Biochemist: The target is a helix-turn-helix transcriptional regulator from Bacteroidota, and the binder is an antibody Fv, each chain numbered sequentially from its first residue.
Target sequence: MSLSKSPLELYIIEAVKNKRKKLKKSQEDIAKVLGVTVGYIGQIESKKLKSMYSYNQLNELAKYFKCSPKDFMPEEPVEE
Starting VH and VL: VH: DVQLQESGPSLVKPSQTLSLTCSVTGDSVTANDWSWIRKFPGNRLEYMGYVDYKGDTFYNPSLKSRISITRDTSKNQYYLDLNSVTTEDTATYYCANLEDDYWGQGTLVTVSA VL: DIVLTQSPATLSVTPGNSVSLSCRASQSVRYYLHWYQQKSHESPRLLIKYVLLRSSGIPSRFRGRGRGTRFRLSINSVETEDFGMYFCQQEASDIVTFGGGTKLEIK
Every structure here, and every gain, loss or tie in binding, is a computed estimate and not a measurement. Suppose proline in place of Glu91 and tryptophan in place of Ser93, both in CDR-L3 of VL, were present. Would this become a poorer binder?

Structural biologist: Yes, a poorer one is predicted, so the starting design stays the baseline. VL Glu91 forms a salt bridge with target Lys47, while Ser93 only grazes Met1. The model can't place either replacement reliably. Proline has no charge to offer Lys47, which may be part of the cost.

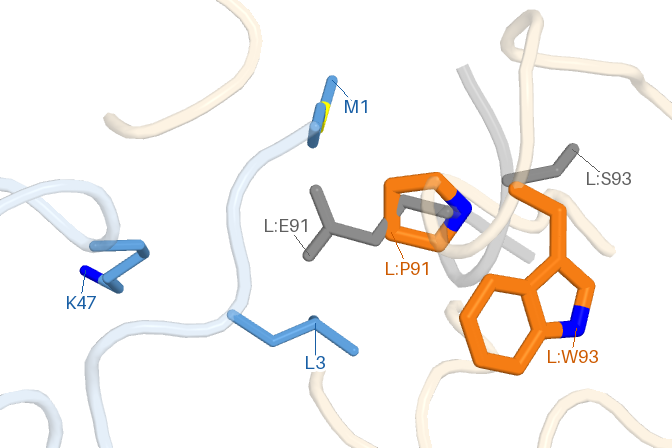
Proline in place of VL Glu91 and tryptophan in place of VL Ser93, near target Met1, Leu3 and Lys47 (old side chains gray, new ones orange, target residues blue). These views use one predicted model apiece and draw its polar contacts as dashes; the text goes by what most predictions agree on, which may be fewer bonds.

Biochemist: Next, VL again: valine in place of Tyr31 in CDR-L1 and aspartate in place of Tyr50 in CDR-L2. Does that variant still hold onto the target as well as before?

Structural biologist: No, it is expected to hold on less well, and the baseline is unchanged. Tyr31 lies against target Pro7, Val78 and Glu79, and its side chain hydrogen-bonds to the backbone of Glu79. Tyr50 covers Leu10 and Glu14. The new contacts can't be modelled with confidence, but aspartate would probably set a negative charge near Glu14's own.

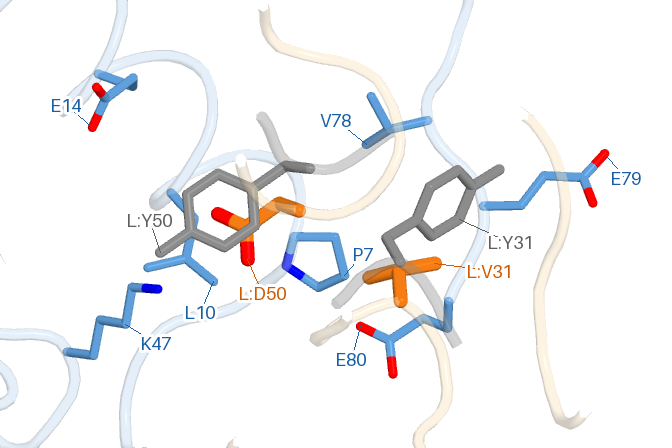
Valine in place of VL Tyr31 and aspartate in place of VL Tyr50, near target Pro7, Leu10, Glu14, Lys47, Val78, Glu79 and Glu80.

Biochemist: Does binding survive two shortened acids, aspartate in place of VH Glu99 in CDR-H3 and aspartate in place of VL Glu91?

Structural biologist: Yes, about intact by prediction, but with no gain the baseline stays put. VH Glu99 bridges target Lys17 while sitting uncomfortably close to Glu14; VL Glu91 bridges Lys47. The new positions are uncertain in the model. Both mutations keep the negative charge, which plausibly explains the tie.

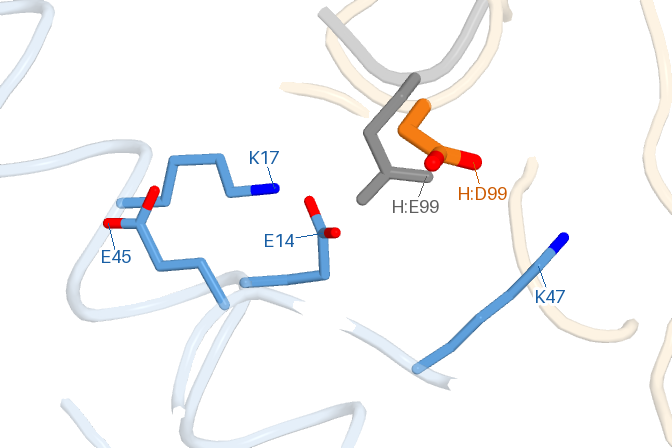
Aspartate in place of VH Glu99, near target Glu14, Lys17, Glu45 and Lys47.

Biochemist: Is the binder improved by the same aspartate in place of VH Glu99, now joined by tryptophan in place of VL Ser56 in CDR-L2?

Structural biologist: It appears so: better binding is predicted, and this pair becomes the baseline. VH Asp99 now bridges target Lys47 instead of Lys17, and VH Asp33 gains a salt bridge with Lys48. VL Ser56 had only brushed Asn18 and Lys22; Trp56 lies firmly against Lys22. The broad ring probably covers lysine's long side chain better than serine could, though this step doesn't separate the two mutations.

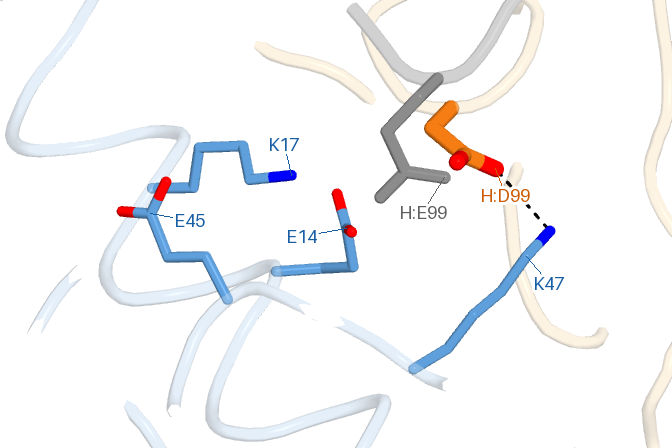
Aspartate in place of VH Glu99, near target Glu14, Lys17, Glu45 and Lys47.

Biochemist: Can I order valine in place of VL Leu53, in CDR-L2, together with aspartate in place of VL Glu91, without worrying about losing binding?

Structural biologist: Yes, binding should improve by prediction, and both mutations join the baseline. Val53 keeps target Tyr11 and Glu14 but gives up Ala15. Asp91 holds the Lys47 salt bridge and adds a hydrogen bond from its backbone to that lysine, which VL Tyr32 now touches too. The VH Asp33 and Asp99 salt bridges disappear. The firmer hold on Lys47 may outweigh them, but the credit can't be divided.

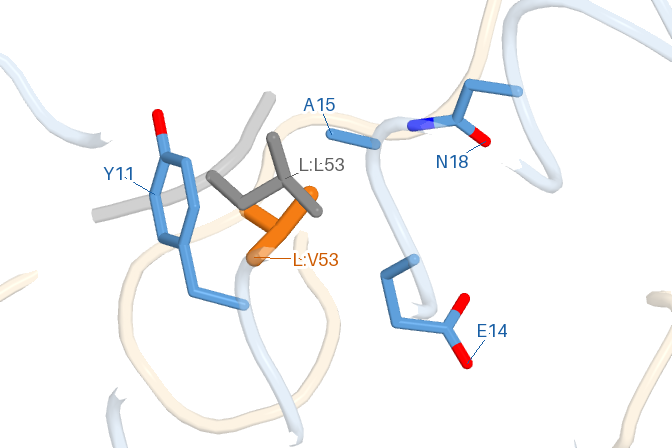
Valine in place of VL Leu53, near target Tyr11, Glu14, Ala15 and Asn18.

Biochemist: Suppose lysine in place of VL Tyr31 and alanine in place of VL Val53 were present. Would this be a poorer binder?

Structural biologist: Yes, a far poorer one in the predictions, so neither is kept. In the baseline, Tyr31 rests on target Pro7, and Val53 on Tyr11 and Glu14. The model is unsure where the replacements go. Lysine lacks tyrosine's ring and alanine is smaller than valine, so lost nonpolar contact is a reasonable suspicion.

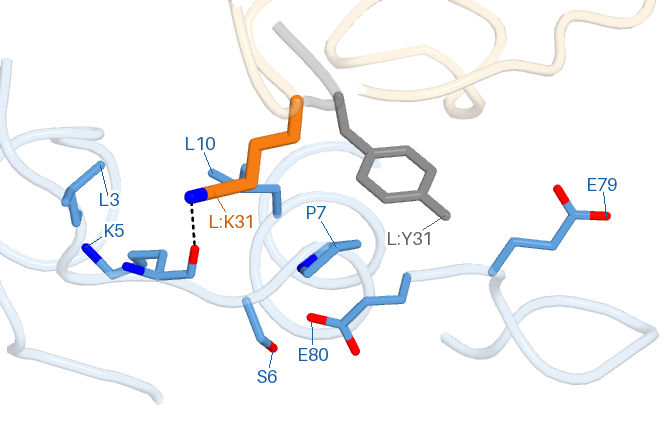
Lysine in place of VL Tyr31, near target Leu3, Lys5, Ser6, Pro7, Leu10, Glu79 and Glu80.

Biochemist: With glutamine in place of VL Ser55 in CDR-L2 and isoleucine in place of VL Ala92 in CDR-L3, does the variant still hold on as well as before?

Structural biologist: Yes, and even better by prediction; it becomes the baseline. Ala92 hardly reached target Leu3, whereas Ile92 sits squarely against it. Gln55 makes only slight contact with Glu14 and Asn18. Tyr32 loses a hydrogen bond to the backbone of Lys5. Greasy isoleucine meeting greasy leucine is the likelier source of the gain, though the two mutations came together.

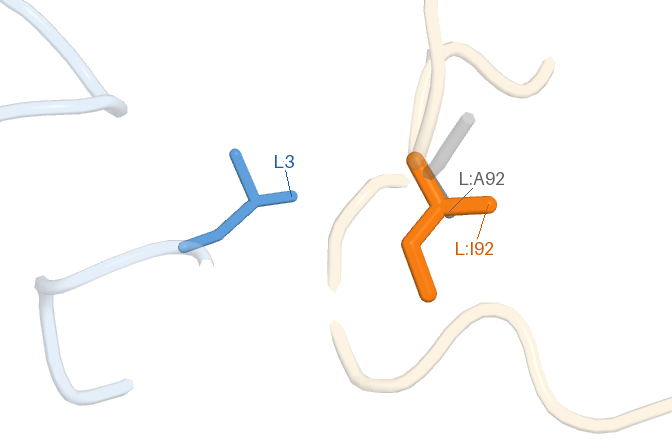
Isoleucine in place of VL Ala92, near target Leu3.

Biochemist: Does binding survive tyrosine in place of VH Asp100 in CDR-H3 and glycine in place of VL Asp91?

Structural biologist: No, it is predicted to weaken, and the baseline stands. VH Asp100 bridges target Lys17 and Lys21. Tyr100 finds other contacts, including hydrogen bonds with Gln27 and Glu45, but no salt bridge. VL Gly91 keeps only the backbone hydrogen bond to Lys47. Removing two negative charges from a lysine-rich surface probably costs more than the new contacts return.

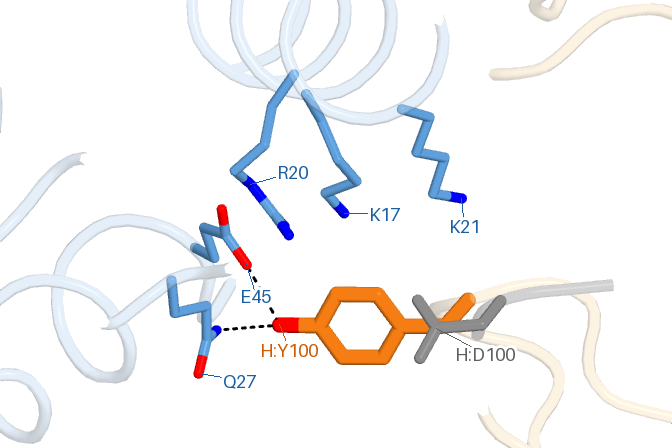
Tyrosine in place of VH Asp100, near target Lys17, Arg20, Lys21, Gln27 and Glu45.

Biochemist: Is the binder improved by serine in place of VL Arg30 in CDR-L1 and methionine in place of VL Val53?

Structural biologist: It appears not; binding is predicted to worsen greatly, and the baseline remains. Met53 actually adds target Ala15 to Tyr11 and Glu14, and VH Tyr50 gains a hydrogen bond to Lys48. Arg30 only grazes Leu3 and Lys5 here, and VL Leu52 loses Val78. These contacts don't account for so large a drop.

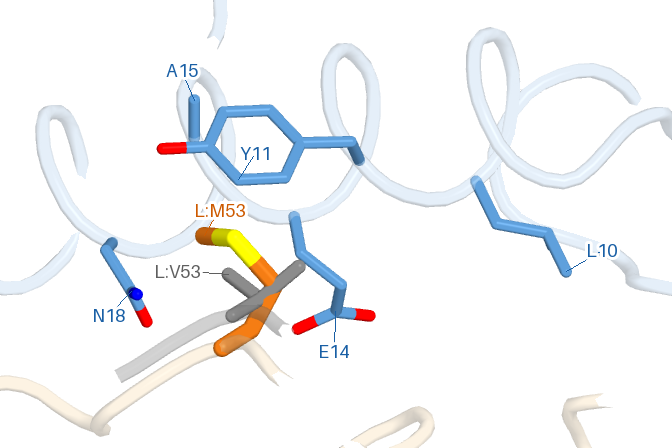
Methionine in place of VL Val53, near target Leu10, Tyr11, Glu14, Ala15 and Asn18.

Biochemist: Can I order aspartate in place of VL Tyr50 with phenylalanine in place of VL Leu52, both in CDR-L2, without worrying?

Structural biologist: No, binding likely drops sharply in the predictions, so the baseline holds. Tyr50 covers target Leu10 and Glu14, while Leu52 touches Tyr11 and Val78. Neither new side chain gets a dependable position. As in the earlier step with Asp50, a negative charge near Glu14 is a likely problem; Phe52's share is unknown.

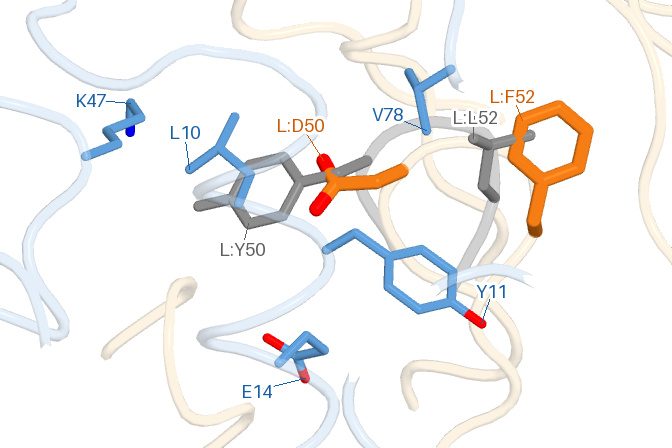
Aspartate in place of VL Tyr50 and phenylalanine in place of VL Leu52, near target Leu10, Tyr11, Glu14, Lys47 and Val78.

Biochemist: Suppose serine in place of VH Ala31 in CDR-H1 and lysine in place of VH Tyr53 in CDR-H2 were present. Would this be a poorer binder?

Structural biologist: No, a better one is predicted, and both enter the baseline. Yet neither position has a lasting contact with the target, before or after. The contacts simply don't explain this gain.

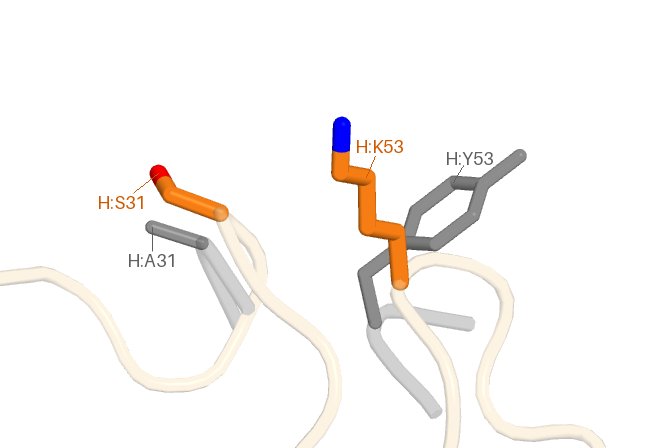
Serine in place of VH Ala31 and lysine in place of VH Tyr53, with no target residue close enough to be drawn.

Biochemist: With tyrosine in place of VH Phe58 in CDR-H2 and threonine in place of VL Ser93, does the variant still hold on as well?

Structural biologist: Yes, just about as well by prediction, so the baseline doesn't change. VH position 58 stays clear of the target either way, and VL Thr93 merely grazes Met1 and Lys47. With so little contact altered, a tie is unsurprising.

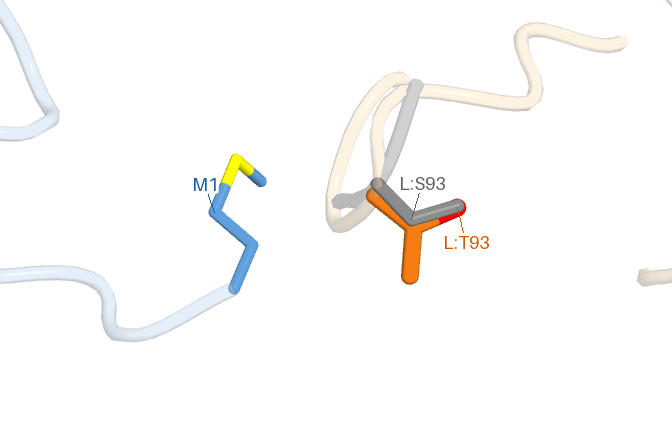
Threonine in place of VL Ser93, near target Met1.

Biochemist: Does binding survive glutamate in place of VH Asp99 and phenylalanine in place of VL Val53?

Structural biologist: No, it is predicted to weaken, and the baseline stays. VH Glu99 keeps a backbone hydrogen bond to target Lys17 and adds a salt bridge, but returns a negative charge close to Glu14. Phe53 reaches Ala15 and Asn18 as well as Tyr11 and Glu14, while VL Tyr31 loses Val78 and Glu79. The larger ring may disturb its neighbours, though either mutation could be to blame.

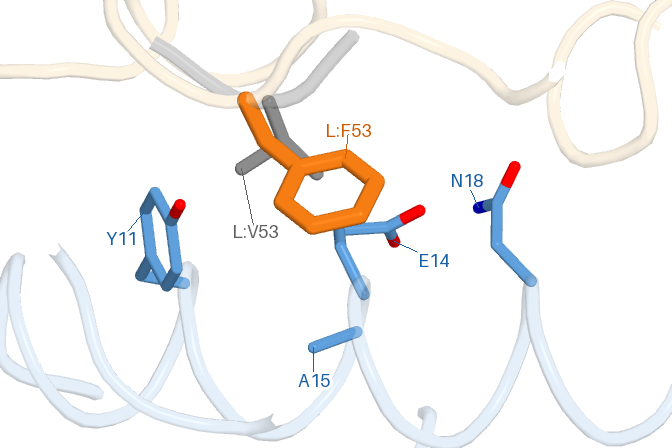
Phenylalanine in place of VL Val53, near target Tyr11, Glu14, Ala15 and Asn18.

Biochemist: Is the binder improved by glycine in place of VH Asp99 and serine in place of VL Leu52?

Structural biologist: It appears not; a large loss is predicted, and the baseline is kept. VH Gly99 retains the backbone hydrogen bond to target Lys17. VL Ser52, however, loses both Tyr11 and Val78. A small polar side chain is a poor substitute for leucine there, which probably contributes.

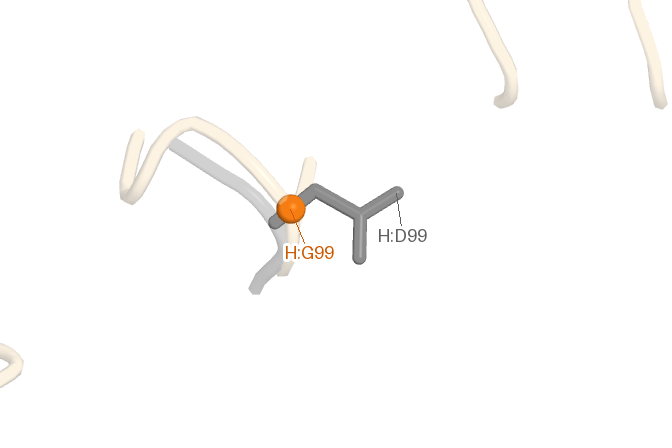
Glycine in place of VH Asp99, with no target residue close enough to be drawn.

Biochemist: Can I order isoleucine in place of VL Tyr32 in CDR-L1 and tyrosine in place of VL Val53 without worrying?

Structural biologist: No, binding likely drops a great deal in the predictions; the baseline stands. Ile32 keeps target Leu3 and Lys47 but loses Leu10. Tyr53 gains Ala15 and Asn18, yet VL Tyr31 loses Val78 and Glu79, including its hydrogen bond to the Glu79 backbone. Extra bulk at 53 again coincides with a weaker Tyr31 contact, perhaps not by chance.

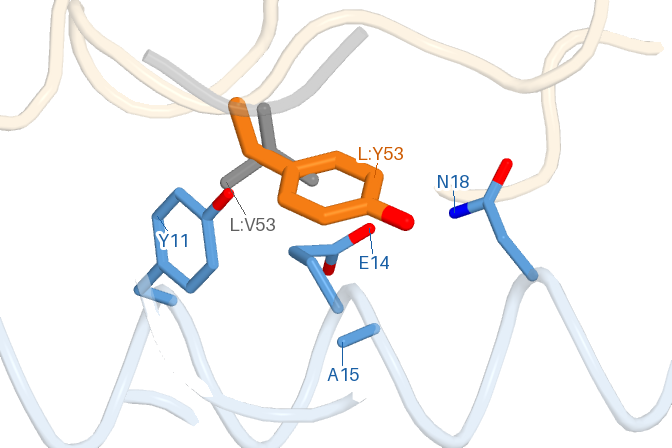
Tyrosine in place of VL Val53, near target Tyr11, Glu14, Ala15 and Asn18.

Biochemist: Suppose histidine in place of VL Tyr50 and glutamate in place of VL Asp94 in CDR-L3 were present. Would this be a poorer binder?

Structural biologist: Yes, a poorer one is predicted, and the baseline is unchanged. His50 still touches target Leu10 but no longer Glu14, although VL Gln55 picks up a hydrogen bond to Glu14. Glu94 keeps Asp94's salt bridge with Lys48. Histidine's smaller ring probably covers less of the surface.

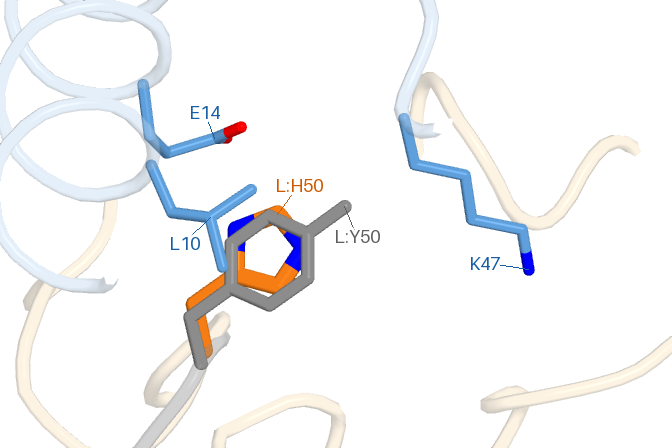
Histidine in place of VL Tyr50, near target Leu10, Glu14 and Lys47.

Biochemist: Which design is best overall, then?

Structural biologist: The baseline set by VH Ser31 and Lys53, which also carries VH Asp99 and VL Val53, Gln55, Trp56, Asp91 and Ile92. It is predicted to bind far better than the start.
Final VH and VL: VH: DVQLQESGPSLVKPSQTLSLTCSVTGDSVTSNDWSWIRKFPGNRLEYMGYVDKKGDTFYNPSLKSRISITRDTSKNQYYLDLNSVTTEDTATYYCANLDDDYWGQGTLVTVSA VL: DIVLTQSPATLSVTPGNSVSLSCRASQSVRYYLHWYQQKSHESPRLLIKYVLVRQWGIPSRFRGRGRGTRFRLSINSVETEDFGMYFCQQDISDIVTFGGGTKLEIK

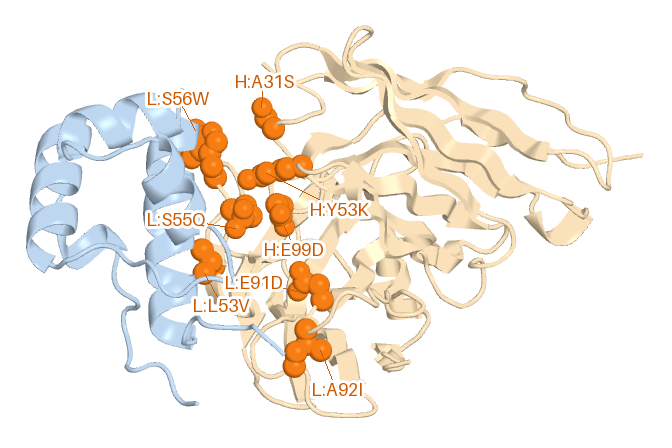
The whole final complex, target pale blue and binder pale orange, with the side chains that differ from the start as orange spheres.

Biochemist: What does this target want from a binder?

Structural biologist: The predictions favor three things. First, negative charge facing the lysines: VH Asp100 for Lys17 and Lys21, VL Asp91 for Lys47, VL Asp94 for Lys48. Proline or glycine at VL 91 coincides with losses, as does tyrosine at VH 100.

Second, a snug nonpolar surface from VL over Leu3, Leu10, Tyr11 and Val78: Tyr32, Tyr50, Leu52, Val53 and Ile92. Valine is the best choice seen at 53; alanine, methionine, phenylalanine and tyrosine all appear in weaker designs, always with a second mutation. Avoid aspartate at 50, near Glu14. Trp56 adds useful cover on Lys22.

Third, tyrosine at VL 31, beside Pro7 and the acidic tail at Glu79 and Glu80, where VL Arg30 and Arg67 supply positive charge. Valine and lysine at 31 both accompany losses. VL Lys49, which pairs with Glu14, and Arg67 are never varied, so keeping them is prudent, not proven. And since paired mutations share every result, testing them singly is the sensible next check.